A phenylalanine flanked by leucines marks the site studied here on ribonuclease VapC from Methylococcaceae. Around it, helices and loops present further nonpolar side chains, along with arginines and a lysine. The binder is a 72-residue minibinder that meets this surface with two helices. All structures are computed, and each statement about binding is a prediction drawn from the modelled interface, not a measurement.

Target sequence: MIIADTGFWVALFNPRDTHHQKVRAYALTINEPLITTLPVVTEVCYLLQKRCHPLKSVSFLNGQRAGLFSLFTISESHLPRIAKFMTQYADLPMDLADASLVLLAEELGHGRILSTDRRDFHTYRWKNHQPFTNLLEQELTK

Starting binder sequence: SLTFEEYERLLDRLEEAFDSNGAADNSTMFRAFLEIERFLDDVIRSRSSGTTTTTDDDDDDEIEEALRRFRR

Modelled complex:
């Protein structure tokens, strides 16, 4: 499974996003399931409604029904770990959505991610020292 | 000409095709869904549309082609 962040989803669903064409072209080459978290979904829905149209947020949720992504469930037992991540990266800062993806990388045992944010996921570490691998990075620099 | 009811119908057809075939490859599923997303973009743009029905026929053909690829 490949982790997908807010920026990836917004770029994919918003045809006016700066990265839309590159992200769409890359998405058509993916042969693995995508996975994300509910904090990311919440943020995507907010941004699509704000920047596009409320029905684009509905369409994103319908993508889950169509098998475009799976959700990793965050429970109350995960909150202490998330708080530690946000404390560690307080100077950036790290938001809840980003922290949830660091947690997800720990659960999956890898840091393979699709992100339009070339700085923050280059900085974050999972399992204390493991880097993220942004599979989208070459497309974003072209 | 274009309606949200038509969008919902196409999404239901995509879901039925996916459920009936089981595990389709992600590339085919992404392509079919992204064609339905383009249709939704057109519905949003044409909210004040007149009586023209030509767009519906063209959009249906593109979506039918995507669904045929999904079933393969």
């Amino acid at each position: 499974m490949i982790i997908a962040d807010t920026g990836f989803w917004v770029a994919l669903f918003n045809p006016r996003d700066t990265h839309h064409q590159k992200v769409r072209a890359y998405a058509l080459t993916i042969n693995e399931p995508l996975i994300t978290t509910l904090p990311v979904v919440t943020e995507v829905c907010y941004l699509l409604q704000k920047r596009c149209h409320p029905l684009k947020s509905v369409s994103f949720l319908n993508g889950q029904r169509a098998g475009l992504f799976s959700l990793f469930t965050i429970s109350e037992s995960h909150l202490p770990r998330i708080a530690k991540f946000m404390t560690q990266y307080a100077d950036l800062p790290m938001d809840l959505a980003d922290a949830s993806l660091v947690l997800l990388a720990e659960e999956l045992g890898h840091g393979r991610i699709l992100s339009t944010d070339r700085r923050d996921f280059h900085t974050y570490r999972w399992k204390n020292h493991q880097p993220f691998t942004n599979l989208l990075e070459q497309e974003l620099t072209k | 000409s274009l309606t949200f009811e038509e969008y919902e119908r196409l999404l239901d057809r995509l879901e039925e095709a996916f459920d009936s075939n089981g595990a389709a490859d992600n590339s085919t599923m992404f392509r079919a869904f992204l064609e339905i997303e383009r249709f939704l973009d057109d519905v949003i743009r044409s909210r004040s549309s007149g009586t023209t029905t030509t767009t519906d026929d063209d959009d249906d053909d593109e979506i039918e082609e995507a669904l045929r690829r999904f079933r393969r």

At the start, the binder's first helix runs past target L55, S59, N62 and R65. Its second helix lays M29, F30, F33 and L34 against a patch that includes target L12, F13, A27, L28 and L68, then continues toward target K56. Substitutions always refer to the binder. Each variant is compared with the template, the best design up to that point.

With L11Q and E15I in the first helix, computed binding goes up. Binder Q11 rests on target N62 as the leucine did, offering an amide to a polar neighbor. I15 gives up the glutamate's salt bridge to target R65 but packs against both R65 and A66, while binder D19 replaces D12 as a charge partner for that arginine. Neither substitution can be credited separately, and both enter the template.

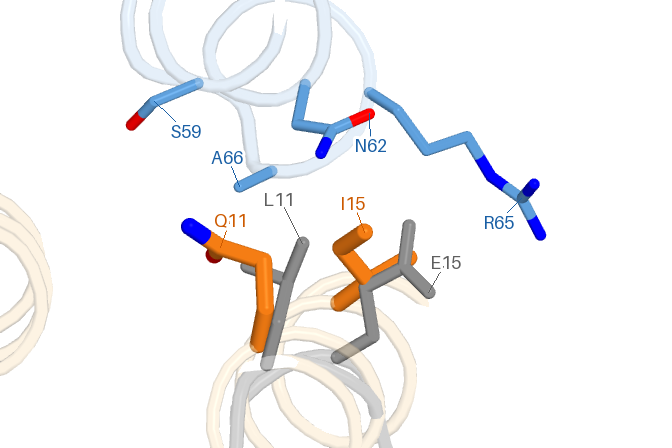
Binder E15I and L11Q near target S59, N62, R65 and A66, with old side chains gray, new ones orange and target residues blue. Only one of the repeated predictions is pictured each time, with dashes for its possible hydrogen bonds; some don't hold up in repeat predictions, and the text doesn't count them.

D19N, N26S and E37Y together make the modelled interaction far weaker, and no reliable pose emerges. In the template, binder D19 pairs with target R65, N26 hydrogen-bonds to the backbone of target E32, and E37 engages target F13, K56 and S59. Removing two acids that face basic residues is a plausible cause. The template stays.

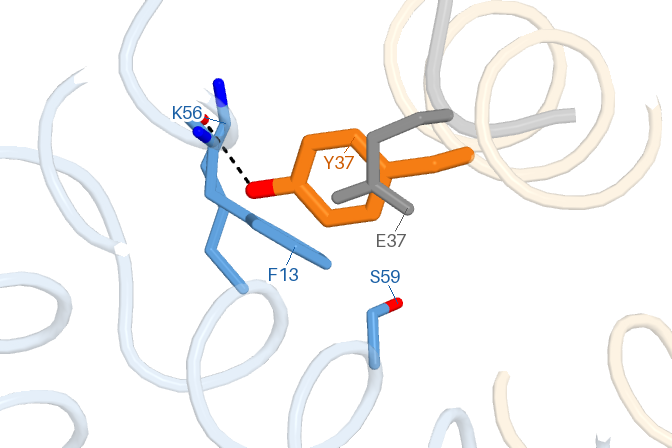
Binder E37Y with target F13, K56 and S59.

A variant carrying N26D and F33M is predicted to bind far more weakly and cannot be placed with confidence. Binder F33 ordinarily covers target F13, G63, A66 and L68, a surface that a flexible methionine may fill less well than a flat ring. N26D also puts an acid beside target E32. Neither is kept.

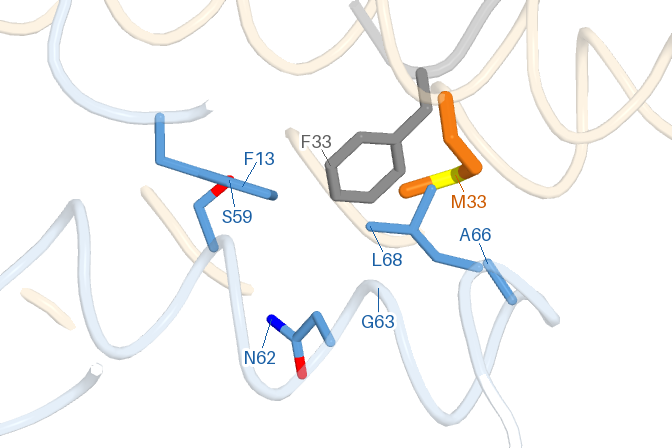
Binder F33M among target F13, S59, N62, G63, A66 and L68.

F30I alone strengthens the modelled interaction. The phenylalanine of the second helix touched target A27 and L34; the isoleucine keeps A27 and reaches target I30 instead. The gain comes even though binder D19 loses its salt bridge to target R65, suggesting that a compact, branched side chain fits this spot better. F30I joins the template.

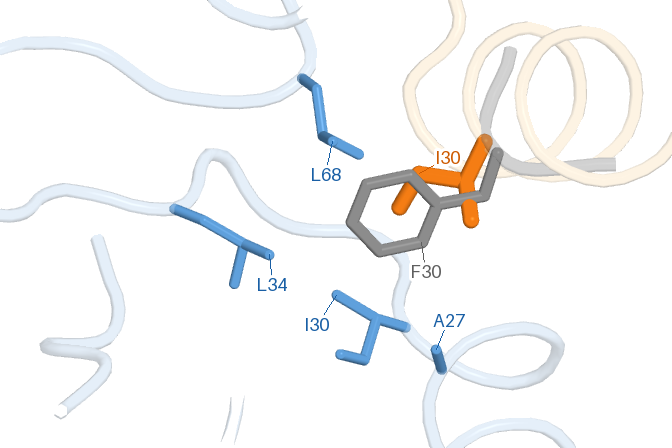
Binder F30I beside target A27, I30, L34 and L68.

Computed binding drops steeply with Q11S, L40D and I44N, which leave the pose uncertain. Binder L40 and I44, late in the second helix, had packed against target H53, L55 and K56. Polar replacements probably forfeit that nonpolar cover, although the shortened side chain facing target N62 may also matter. The variant is dropped.

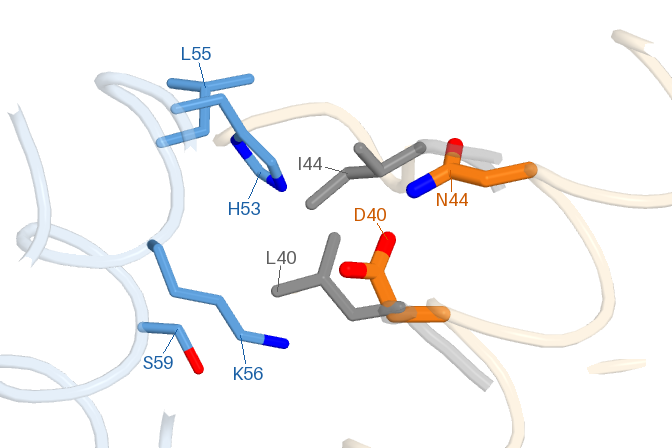
Binder L40D and I44N near target H53, L55, K56 and S59.

The pair D19K and R38D is predicted to bind more tightly. Binder R38 sat close to the like-charged target R24, whereas D38 forms a salt bridge with it, taking over from binder E35. Position 19 goes from grazing target R65 to having no lasting contact. Relief of repulsion at 38 is the likelier explanation, though it is not isolated. Both are carried forward.

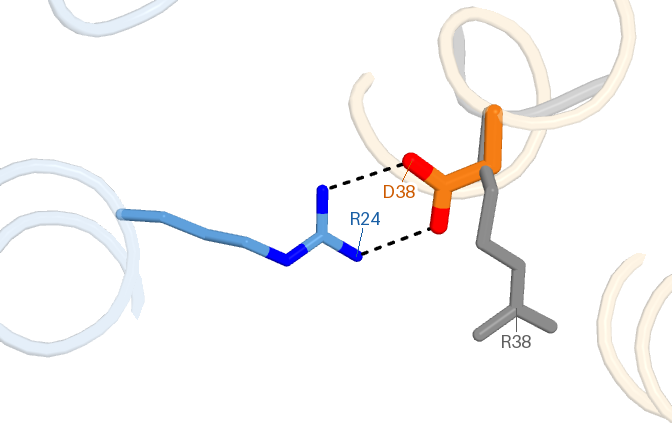
Binder R38D and target R24.

S20A with L34H leaves the modelled interaction much weaker. Binder position 20 has no steady contact in either form. H34 hydrogen-bonds to the backbone of target R24 and still meets R24 and L28, but loses the leucine's contact with target L12. A polar ring appears to be a poor exchange for that hydrophobic packing, and the template is unchanged.

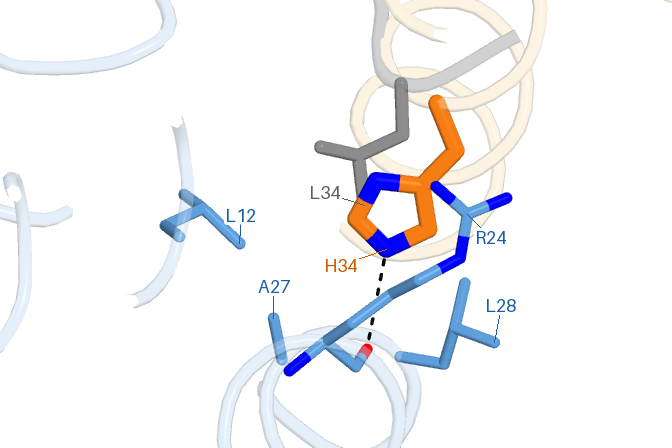
Binder L34H with target L12, R24, A27 and L28.

Combining S27R, I30F and L34H sends computed binding sharply down. Binder S27 made a backbone-to-backbone hydrogen bond with target I30 and also bonded to target N31; the arginine only brushes target L28 and I30. H34 again lacks the contact with target L12. Binder F30 adds one with target L68, but the set as a whole is rejected.

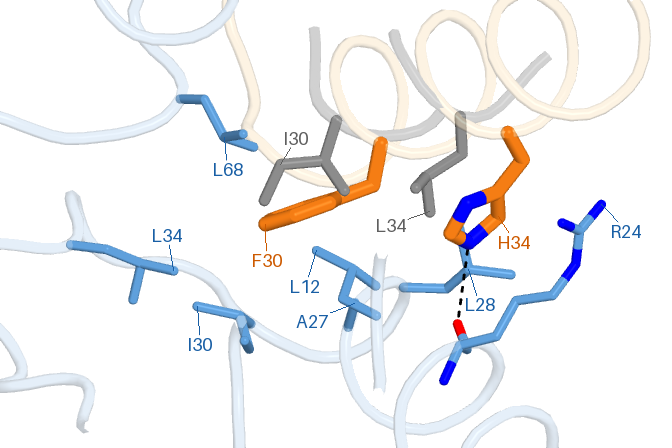
Binder I30F and L34H facing target L12, R24, A27, L28, I30, L34 and L68.

With M29F and I30F, the binder is predicted to bind more weakly. Binder M29 lay across target G67 and L68, while the stiffer phenylalanine scarcely reaches target A66. Binder F30 trades target I30 for L34 and L68. Either ring could be responsible, and neither is adopted.

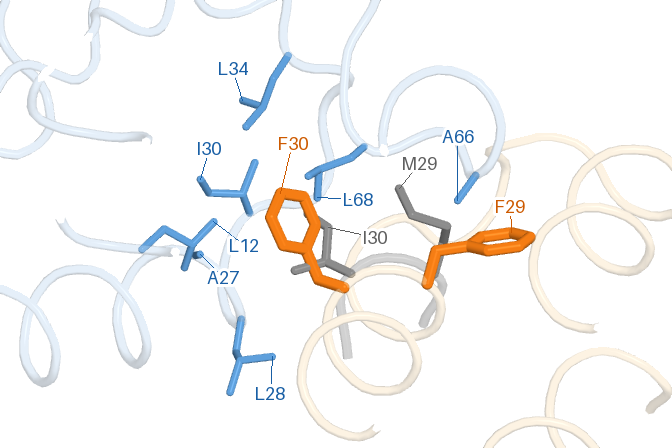
Binder I30F and M29F near target L12, A27, L28, I30, L34, A66 and L68.

N26G and F33L lower computed binding. Glycine gives up the asparagine's packing along the target loop at N31, E32 and P33. Binder L33 retains only target L68, leaving F13, G63 and A66. Both smaller residues cover less of the target, which probably explains the decline, and the template holds.

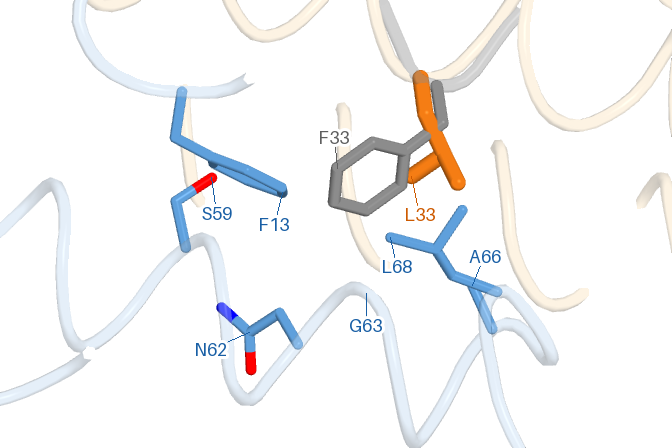
Binder F33L among target F13, S59, N62, G63, A66 and L68.

The modelled interaction gets far weaker with Q11H, F33T and L40I. Binder H11 still sits on target N62, but T33 keeps only target F13 and L68, and I40 makes just glancing contact where leucine packed on target L55 and K56. Binder L14 and F18 also lose target A66. Thinner packing in several places is the likely cause, and all three are discarded.

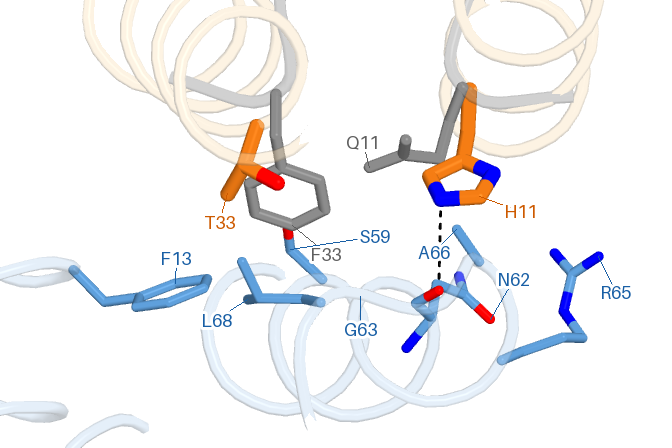
Binder F33T and Q11H with target F13, S59, N62, G63, R65, A66 and L68.

I15E on its own leaves computed binding about the same. The glutamate packs on target R65 and A66 as isoleucine did and adds a salt bridge to R65, while binder Y7 loses its hydrogen bond to target S59. A charge pair here seems to offer no net advantage, so the template keeps I15.

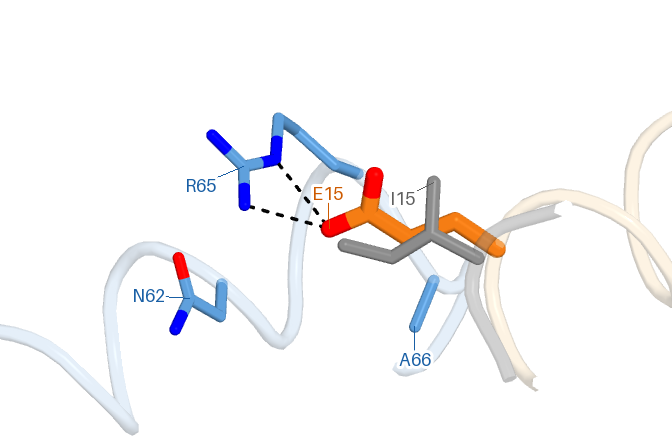
Binder I15E beside target N62, R65 and A66.

F4E, F33L and I44A yield a much weaker predicted interaction, with no dependable placement. The three original binder residues contact target L55, the patch around F13, and H53 and K56, respectively. Nonpolar bulk is removed from the middle and one end of the interface at once, so the loss cannot be apportioned. None is retained.

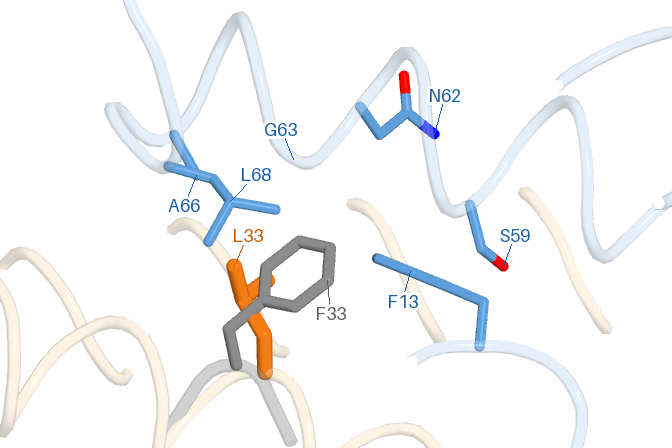
Binder F33L shown with target F13, S59, N62, G63, A66 and L68.

Computed binding goes down with D25L and I30F. Binder position 25, a loop residue with no stable contact before, now packs on target P33, L34 and L68, and F30 extends to target L12, L34 and L68. However, binder N26 leaves target N31 and E32, and binder L14 leaves target A66. The added bulk may displace its neighbors, and the variant is set aside.

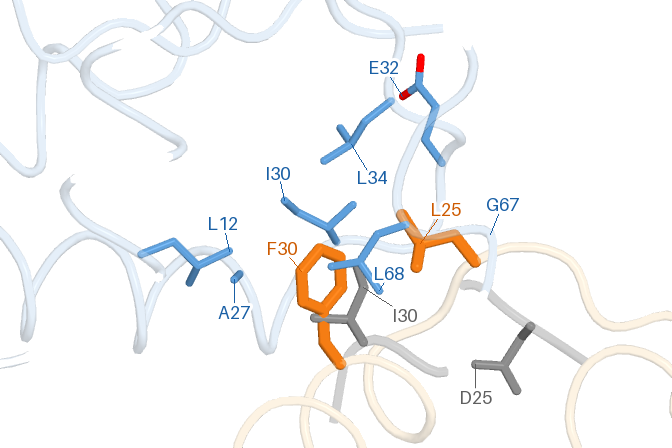
Binder I30F and D25L near target L12, A27, I30, E32, L34, G67 and L68.

A variant with I15T, E37D and D38S is predicted to bind more tightly. The shorter binder D37 preserves the glutamate's packing on target F13, salt bridge to K56 and hydrogen bond to S59. T15 keeps target R65 but not A66, and S38 gives up the salt bridge to target R24. Elsewhere, binder Q11 bonds to the backbone of target N62, D12 pairs with target R65, and I44 reaches target L55. The substituted residues' own contacts do not explain the gain, which may come from this resettling. All three enter the template.

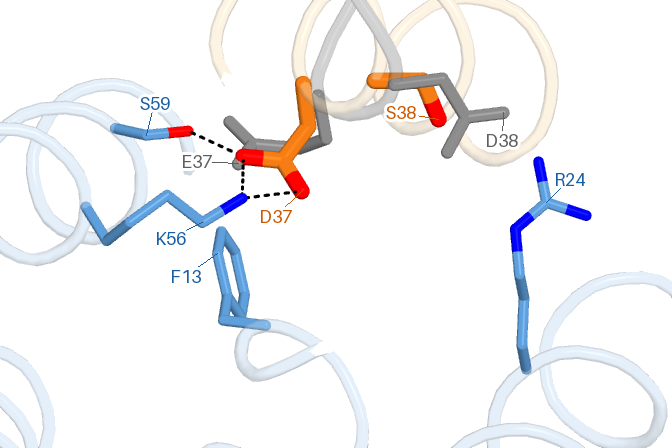
Binder E37D and D38S with target F13, R24, K56 and S59.

S27R together with I30F weakens the modelled interaction. Binder R27 packs on target L28 and T29 but lacks the serine's hydrogen bonds to target I30 and N31. F30 exchanges target I30 for L34 and L68. The binder's hold on this loop appears to loosen, and the template stands.

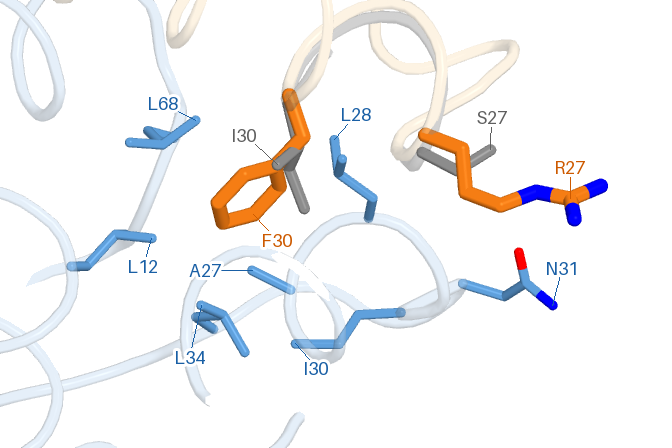
Binder I30F and S27R facing target L12, A27, L28, I30, N31, L34 and L68.

M29F by itself is predicted to bind more weakly. The ring again loses target G67 and L68 and only skims A66, and binder Q11 loses its bond to the backbone of target N62. A flexible methionine seems better able to follow this stretch of the target, and it stays.

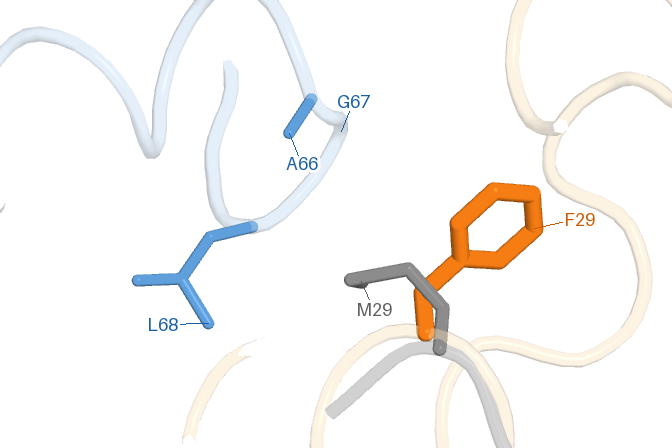
Binder M29F beside target A66, G67 and L68.

With T15E, D25Q and L40I, computed binding falls a long way and the model settles on no credible pose. Binder T15 had packed on target R65, D25 had grazed target N31, and L40 had packed on target L55. Glutamate at 15 was tolerated earlier, whereas I40 appeared in another much weaker variant. Suspicion therefore leans toward position 40, without proof, and the template is kept.

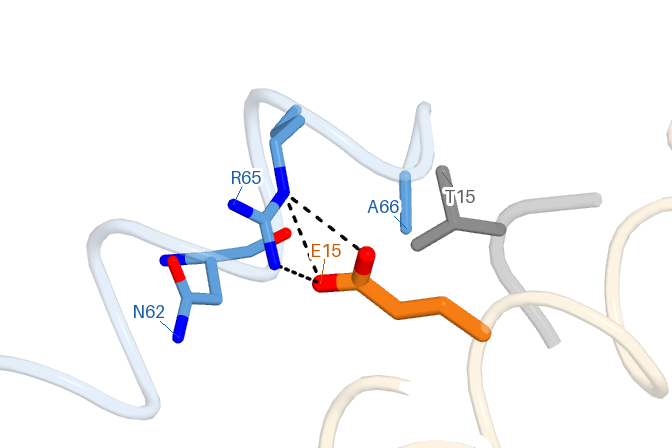
Binder T15E near target N62, R65 and A66.

I30F alone makes the modelled interaction far weaker. The ring touches target L12, A27, L34 and L68 but loses target I30. Meanwhile, binder L34 comes away from target L28, and binder L14 from target A66. As the earlier F30I result also suggests, phenylalanine may be too bulky to let the surrounding residues seat well. Isoleucine remains.

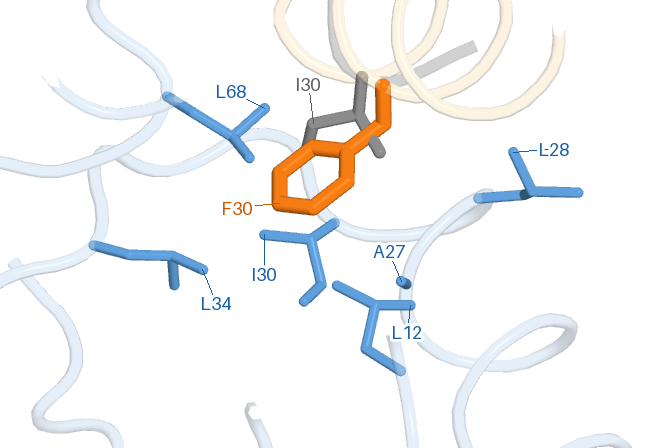
Binder I30F among target L12, A27, L28, I30, L34 and L68.

The best design overall is the template formed by I15T, E37D and D38S. Relative to the start it carries L11Q, E15T, D19K, F30I, E37D and R38S. It is predicted to bind far more tightly, and its interface is modelled with confidence.

Final binder sequence: SLTFEEYERLQDRLTEAFKSNGAADNSTMIRAFLEIDSFLDDVIRSRSSGTTTTTDDDDDDEIEEALRRFRR

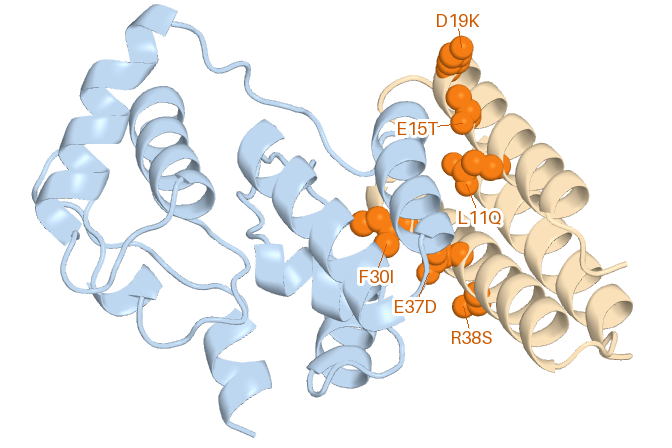
The final complex, with the target pale blue, the binder pale orange and side chains that differ from the start shown as orange spheres.

For this target, the predictions favor a closely fitted hydrophobic face on the binder's second helix. Single substitutions give the firmest evidence: isoleucine at 30 against target A27 and I30, and methionine at 29 over target G67 and L68, each preferred to phenylalanine. Combined substitutions point, less directly, to phenylalanine at 33 against target F13, G63 and L68, leucine at 34 against target L12 and L28, and L40 and I44 near target L55 and K56.

Around that core, the predictions favor an acid at binder position 37 for target K56 and S59, supported by binder D41, and N26 and S27 along the target's I30 to P33 loop. On the first helix, the best design uses glutamine at 11 for target N62 and aspartate at 12 for target R65, while position 15 accepts several kinds of side chain. The modelled results argue against aromatic rings at 29 and 30, smaller or polar replacements in the hydrophobic face, and arginine at 27. A positive charge at 38 beside target R24 is also probably best avoided, although a salt bridge there appears optional.